Nanobody mutations against a Clostridium NUDIX domain-containing protein

The starting design was a 120-residue nanobody that sat against a NUDIX domain-containing protein from Clostridium, using all three CDR loops and part of its framework. All structures and outcomes here are computed predictions, untested by experiment.

Target sequence: MAKRRSKEVRVLSKLRARAIIPYEECILLIHRIREEQGAKLDYYVFPGGGVEDGENEEQCVIREVYEELGIDIKVCREIYRLRNNGEVEIFFLAEYIGGEIGTGNGAEFLCKDNGVYIPTIVPINKLKDIPLIDVVRDTLVSDLYRYKRFDCIKKREL

Starting nanobody: QVQLQESGGGLVQAGGSLRLSCAASGSIFSNGPRGWYRQAPGKQRELVAAIIGGQPPDYANSVKGRFTISRDNAANTVYLQMNSLKPEDTAVYYCNVLNDDYSSDMDDYWGQGTQVTVSS

This is the structural model for those sequences.
Amino acid sequence: MAKRRSKEVRVLSKLRARAIIPYEECILLIHRIREEQGAKLDYYVFPGGGVEDGENEEQCVIREVYEELGIDIKVCREIYRLRNNGEVEIFFLAEYIGGEIGTGNGAEFLCKDNGVYIPTIVPINKLKDIPLIDVVRDTLVSDLYRYKRFDCIKKREL
Amino acid sequence: QVQLQESGGGLVQAGGSLRLSCAASGSIFSNGPRGWYRQAPGKQRELVAAIIGGQPPDYANSVKGRFTISRDNAANTVYLQMNSLKPEDTAVYYCNVLNDDYSSDMDDYWGQGTQVTVSS
Repeated sequence: MAKRRSKEVRVLSKLRARAIIPYEECILLIHRIREEQGAKLDYYVFPGGGVEDGENEEQCVIREVYEELGIDIKVCREIYRLRNNGEVEIFFLAEYIGGEIGTGNGAEFLCKDNGVYIPTIVPINKLKDIPLIDVVRDTLVSDLYRYKRFDCIKKREL
Repeated sequence: QVQLQESGGGLVQAGGSLRLSCAASGSIFSNGPRGWYRQAPGKQRELVAAIIGGQPPDYANSVKGRFTISRDNAANTVYLQMNSLKPEDTAVYYCNVLNDDYSSDMDDYWGQGTQVTVSS
């Protein structure tokens, strides 16, 4: 009988993947409109979501973007990583390579019990004017000012 | 399942202040709104305050200028500072994090509530 020290089982961190998808002088986002307890909430998110069993982070973001925007992407590389109390969210720079924007599940409007998902093309110079996760938005705007091109942005942990 | 836990409620006299905190029992990460809601006896639950991104928070008209919502990203905690409390603020206060994933069937995250009682 082998002696073993007791090990604490660590809960694996939940992993999410998002895409930053340039399109001309814009990026592709999801505009969310929800009603919650009589309040209308209007905000934006980067396309993406939680990594499921049987896929890696790149496969996740490709699947999510297809579902939400109806497009095919090429994942170029990770450029941002958020860590928060054991949770990890990875932001991939991605290239739009096919499909027609806005043809995901439910096409023009994706209506669910938790509200509406609207594929949206947002000019980079308007990003500060919309409710979008600020640490990523502000870093991206700053990096584009500094490095001039998406493909020149240096990987950052946020 | 990750649970949200409110704290900081209690009994306070009119004109007083309370600070509510909302902490997760595990890892939560969502790009969706974080908010505080309240429910008085016999009433429907209503929005008090919500934040997302770096935009100014959204407040119910009845609390503007008196309540402040804030977020500590490092601690993954949302606060509600409640000043100049009135008896009509008496309610159970709930925090939430709205699920922002399209492909997930997961429900939004809600806390179990903390009682705030404002005596006249």

Residues are numbered sequentially along each chain, not by an antibody scheme. The binder's CDR1 lay against target Arg16, Glu87 and Glu89, and its CDR2 touched target Tyr43 and Pro131. Its acidic CDR3 formed salt bridges with target Arg18 and Arg34, while the framework rested on target Glu36, Gln37 and Ala39. Each step mutated the incumbent, meaning the best design so far, and was compared with it.

Step 1 was S27Q+F29I+L98Y. In CDR1, Ser27 touched target Glu87, and Phe29 lay against target Arg16, Asn84, Glu87 and Glu89. In CDR3, Leu98 rested on target Arg34, Glu36 and Leu41. The variant scored far below the incumbent and had no reliable pose. Tyrosine may have been too bulky for the leucine's place, but its effect was not isolated.

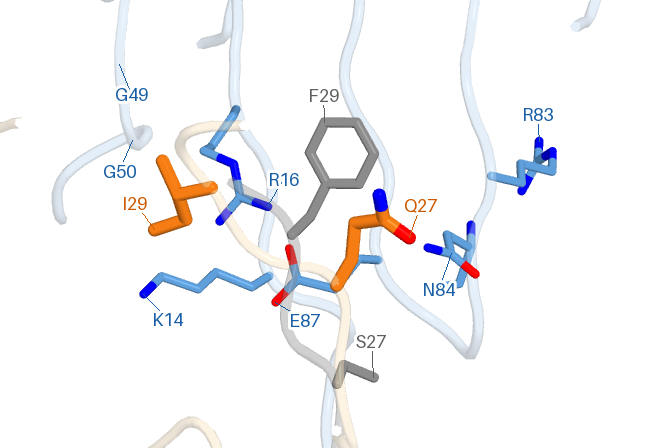
F29I and S27Q laid onto the earlier pose, with old side chains gray, new ones orange, and target residues including Arg16 and Glu87 blue. In every panel, a dashed line is a polar contact in that particular model; a bond that most other predictions lack is treated as absent in the text.

Step 2, G54N+D101N, changed a CDR2 glycine that grazed target Leu132, Asp134 and Arg137, and a CDR3 aspartate that paired with target Arg18 and hydrogen-bonded to the target Gly50 backbone. It underperformed heavily in silico. No dependable structure emerged, though losing the salt bridge could have been costly in this pose.

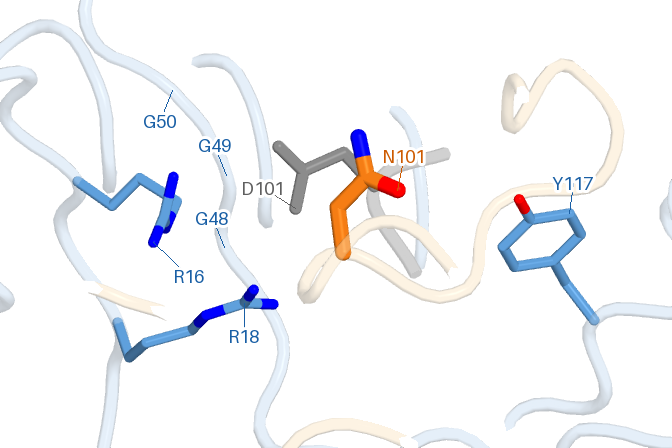
D101N overlaid on the earlier pose, near target Arg16, Arg18 and Gly50.

Step 3 made S27T+N99D, at the serine beside target Glu87 and a CDR3 asparagine whose backbone hydrogen-bonded to target Arg34. It scored below the incumbent. Its placement was uncertain, so the contacts offer no explanation.

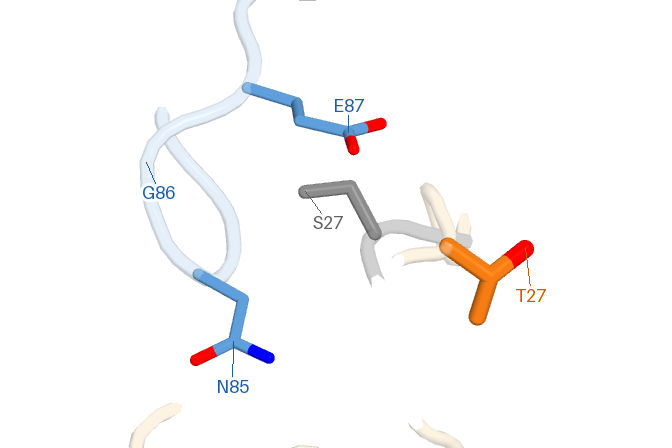
S27T beside target Asn85, Gly86 and Glu87.

In step 4, D100G+D108R replaced two CDR3 aspartates: Asp100 paired with target Arg18 and touched target Val45, while Asp108 paired with target Arg34. The result scored far below the incumbent and could not be placed reliably. Removing both acids and putting a positive charge near an arginine probably spoiled the charge match.

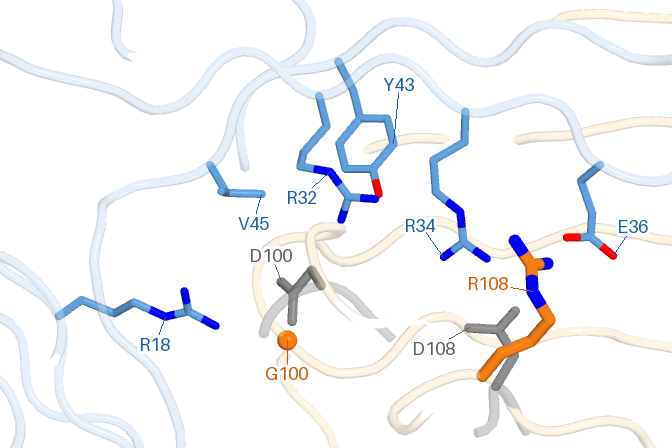
D108R and D100G on the earlier pose, with target Arg18, Arg32 and Arg34.

Step 5, D100Q+D101Y, exchanged both binder aspartates that paired with target Arg18. It underperformed by a wide margin in silico, with no trustworthy pose. Neither replacement is charged, which suggests that this basic patch favored an acid nearby.

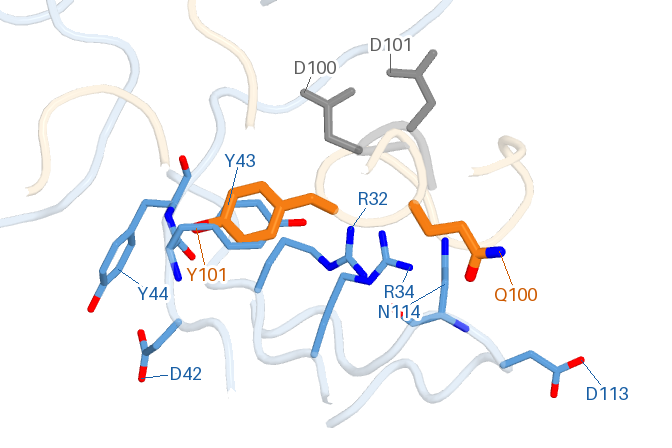
D101Y and D100Q superimposed on the earlier pose, with target Arg32, Arg34 and Tyr43.

Step 6 was D58N+L98E+D100E. Asp58 in CDR2 had no lasting target contact, Leu98 lay on target Arg34, Glu36 and Leu41, and Asp100 paired with target Arg18. The variant scored below the incumbent, and its pose was unresolved. Glutamate at 98 may have been repelled by target Glu36, or the longer acid at 100 may have fitted poorly.

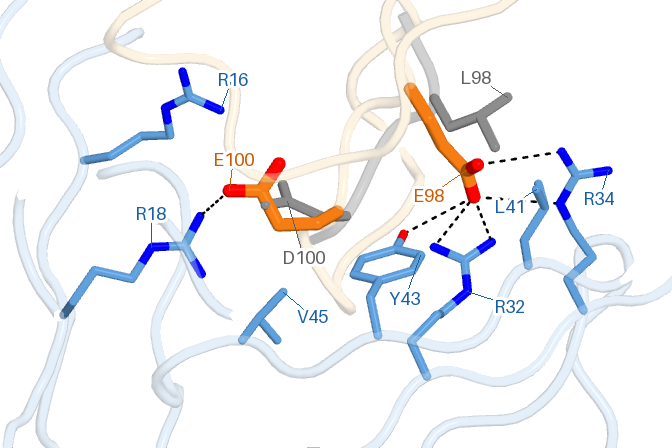
D100E and L98E among target Arg18, Arg34 and Leu41.

Step 7, F29S+Y102G, removed two aromatic rings. Besides its packing, Phe29 made backbone hydrogen bonds to target Arg16 and Glu87. Tyr102 in CDR3 lay against target Glu67, Glu68, Leu110, Lys112 and Tyr117 and hydrogen-bonded to target Asn105 and Lys112. The variant scored far above the starting design and became the incumbent.

The pose shifted. Ser29 touched target Arg16 and hydrogen-bonded to target Arg18, while Gly102 only brushed the surface. Binder Ser27, Ser30 and Gly54 gained hydrogen bonds to target Arg16, Asn84 and Arg137 respectively, and binder Asp100 traded its salt bridge with target Arg18 for one with Arg32. Smaller residues plausibly let the loops settle against this polar surface, although neither mutation can be credited alone.

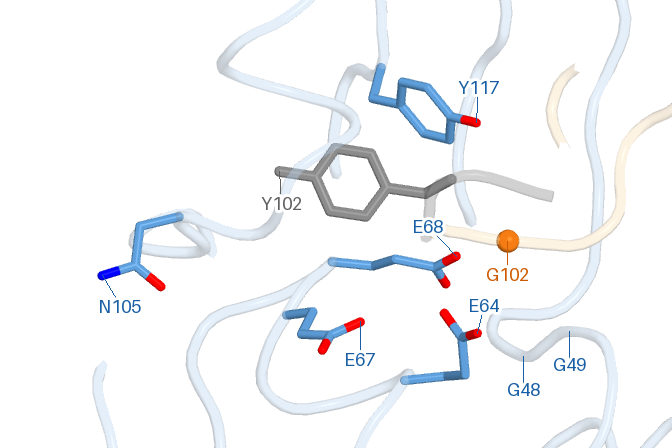
Y102G near target Glu64, Glu67, Glu68 and Tyr117.

Step 8 made S27D+I28W+N99Q. Ser27 now hydrogen-bonded to target Arg16 and Glu87, its neighbor Ile28 lightly touched the same pair, and the Asn99 backbone bonded to target Arg34. The variant scored far below the incumbent and lacked a credible pose. An acid beside target Glu87 or a large indole in CDR1 could have disturbed the fit.

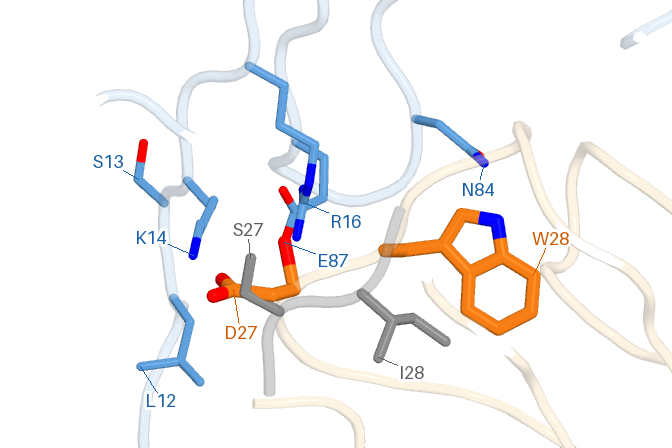
S27D and I28W with target Lys14, Arg16 and Glu87.

Step 9 tried G54N alone, where the glycine backbone hydrogen-bonded to target Arg137. It underperformed severely in silico, leaving no reliable structure. In this incumbent, CDR2 may have needed glycine's small size or backbone freedom.

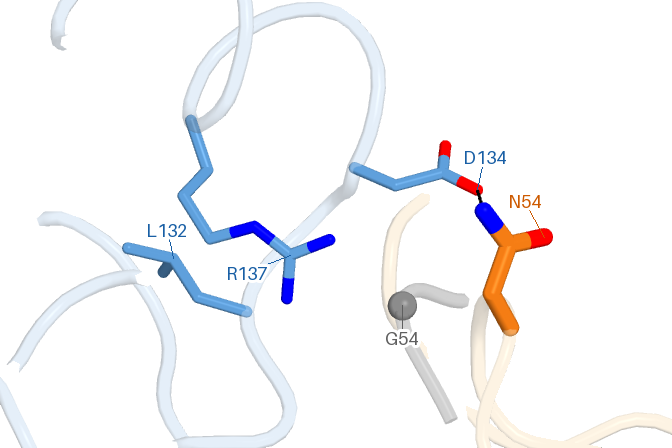
G54N next to target Leu132, Asp134 and Arg137.

Step 10 was G26H+D100G. Gly26 in CDR1 skimmed target Glu87, while Asp100 paired with target Arg32 and hydrogen-bonded to target Tyr43 and Arg18. The variant scored below the incumbent. In a shifted pose, His26 touched target Asn85 and Gly100 made only a backbone hydrogen bond to target Arg32. New salt bridges formed elsewhere, but apparently did not offset the loss of the acid and of binder Ser27's hydrogen bonds to target Arg16 and Glu87.

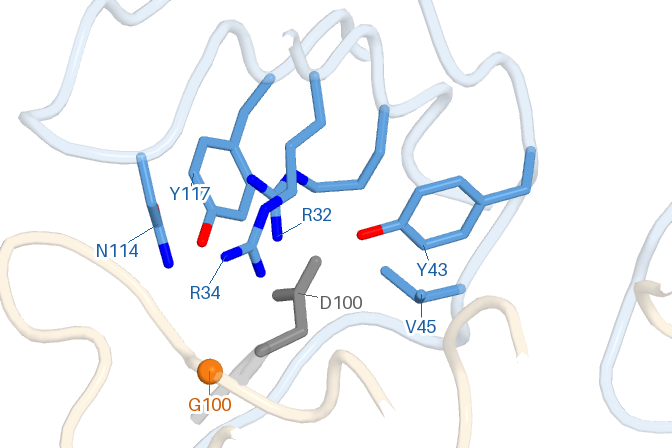
D100G with target Arg32, Arg34 and Tyr43.

In step 11, S27M+N31I+G102A altered the serine bonded to target Arg16 and Glu87, a CDR1 asparagine that touched target Val45 and bonded to target Glu89, and the glycine near target Gly48 and Gly49. It scored far below the incumbent, with no settled placement. Methionine and isoleucine probably could not replace the polar side-chain contacts of CDR1.

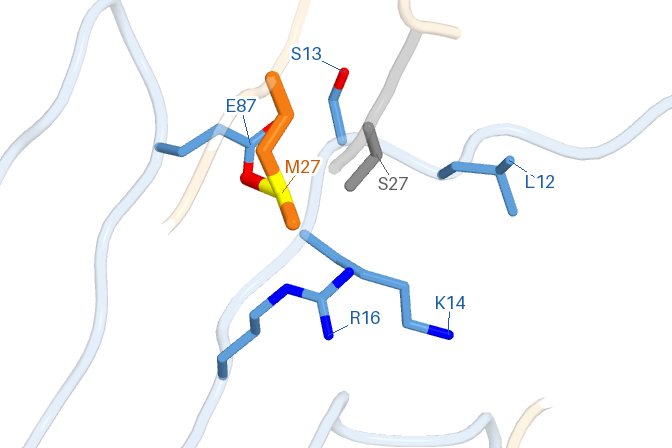
S27M near target Lys14, Arg16 and Glu87.

Step 12 combined S27M+L98F+D101E. Ser27 held target Arg16 and Glu87, and Leu98 lay on target Arg34, Glu36 and Leu41. Asp101 paired with target Lys14 and Arg16 and shared a backbone hydrogen bond with target Gly50. The variant underperformed greatly in silico and gave no dependable pose. Charge was preserved but every side chain grew, so crowding is a possible cause, as is the lost hydroxyl.

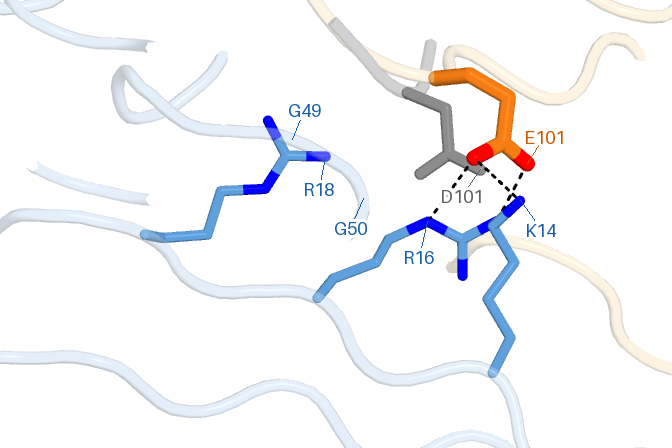
D101E among target Lys14, Arg16, Arg18 and Gly50.

Step 13, M106D, changed a CDR3 methionine that rested on target Glu108, Asn114 and Tyr117. It scored above the incumbent and was carried forward. Asp106 formed a salt bridge with target Arg32 and a hydrogen bond with target Tyr117, so an acid seemed to suit this basic spot better than a hydrophobic chain. Contacts changed elsewhere too: binder Ser30 took over from Asn31 in bonding to target Glu89.

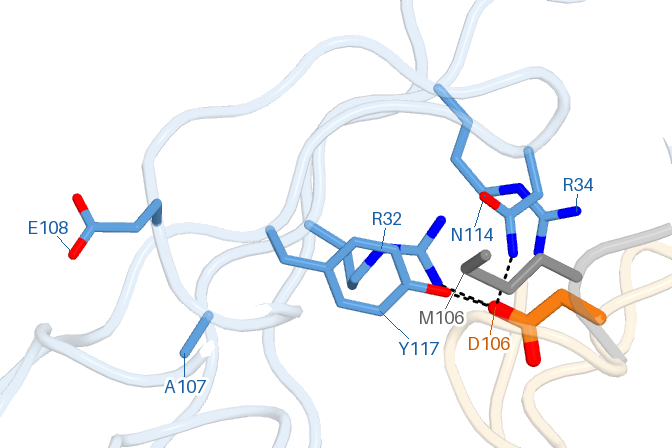
M106D with target Arg32, Glu108, Asn114 and Tyr117.

Step 14 was G54N+P57T+D101N. The Gly54 backbone bonded to target Arg137, Pro57 in CDR2 had no persistent contact, and Asp101 paired with target Lys14 and Arg16. The variant outperformed the incumbent in silico and replaced it.

The pose moved, with the Asn54 backbone bonding to target Asp134 and Thr57 lying against target Pro131. Asn101 hydrogen-bonded to target Arg16 and kept the backbone bond to target Gly50. G54N had fared badly both alone and with D101N, so its effect evidently depended on context. Replacing the proline may have let CDR2 accommodate it, but the background had also changed and P57T was never tried alone.

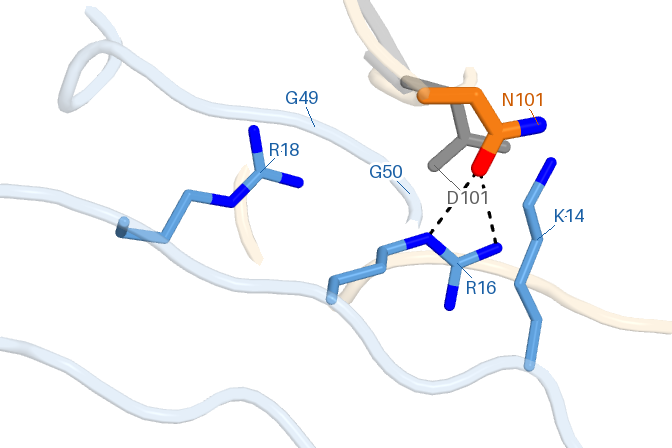
D101N beside target Lys14, Arg16 and Gly50.

Step 15, N31D, added a charge where the CDR1 asparagine lay against target Arg18 and Val45. It scored below the incumbent. Asp31 gained a salt bridge with target Arg18 but sat close to target Glu89, and binder Ser27 and Ser29 lost their hydrogen bonds to target Arg16 and Arg18 respectively. Repulsion and the disturbed network likely outweighed the new pair.

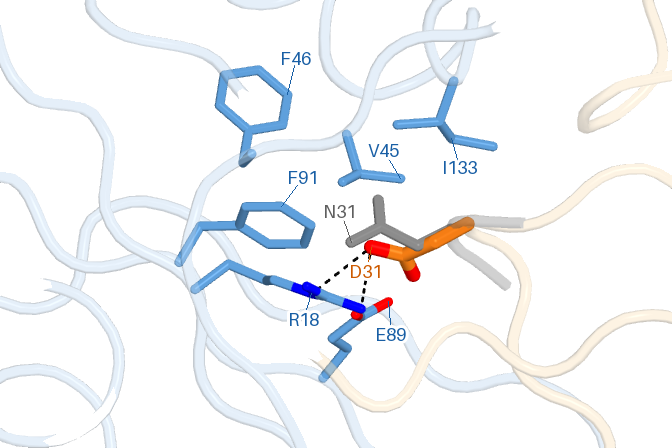
N31D with target Arg18, Val45 and Glu89.

Step 16 made T57P+D105G+D107E. Thr57 touched target Pro131. In CDR3, Asp105 had no stable partner, while Asp107 paired with target Arg32 and hydrogen-bonded to target Tyr117. The variant scored far below the incumbent. Pro57 and Gly105 made no lasting contacts, binder Ile52 also left target Pro131, and Glu107 lay on target Val11 instead of its former partners. Losses in either loop could account for the drop.

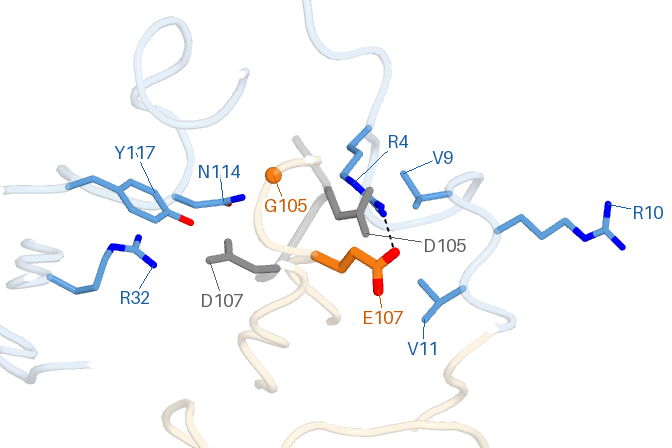
D107E and D105G with target Val11, Arg32 and Tyr117.

The best design overall came from step 14 and carried F29S+G54N+P57T+D101N+Y102G+M106D. It scored far above the start, and its interface was predicted with confidence.

Final nanobody: QVQLQESGGGLVQAGGSLRLSCAASGSISSNGPRGWYRQAPGKQRELVAAIIGNQPTDYANSVKGRFTISRDNAANTVYLQMNSLKPEDTAVYYCNVLNDNGSSDDDDYWGQGTQVTVSS

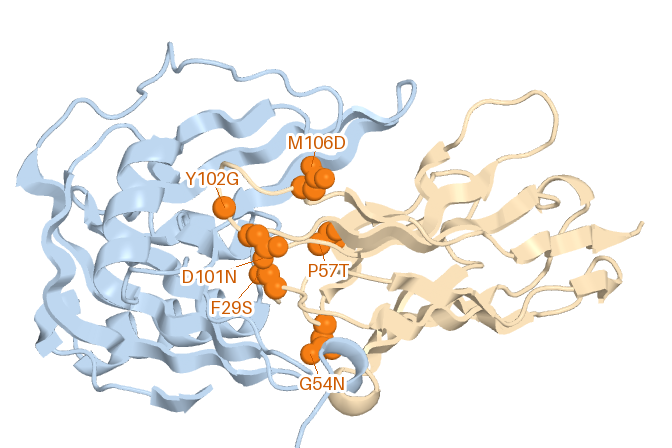
The final complex, with the target pale blue, the binder pale orange, and side chains that differ from the start as orange spheres.

The predictions favored a small, neutral, polar CDR1 against the target's mixed charges. Serines at binder positions 27, 29 and 30 supplied hydrogen bonds to target Arg16, Arg18, Asn84, Glu87 and Glu89, and asparagine was preferred to aspartate at 31. Packing came from binder Pro33, Ile52 and Leu98 around target Tyr43, and from binder Ile52 and Thr57 on target Pro131.

In CDR3, the favored design had aspartates at 100, 107 and 108, facing target Arg18, Arg32 and Arg34 respectively, with glycine at 102 and a neutral asparagine tolerated at 101. Aspartate at 106 also helped, although Asp107 held its target partners in the final pose. The predictions argued against an acid beside target Glu89, and against Asn54 without its accompanying mutations. Variants that replaced binder Ser27, Leu98 or the aspartates at 100, 107 and 108 all scored lower, so these residues are best kept, though each was changed only in combination with others.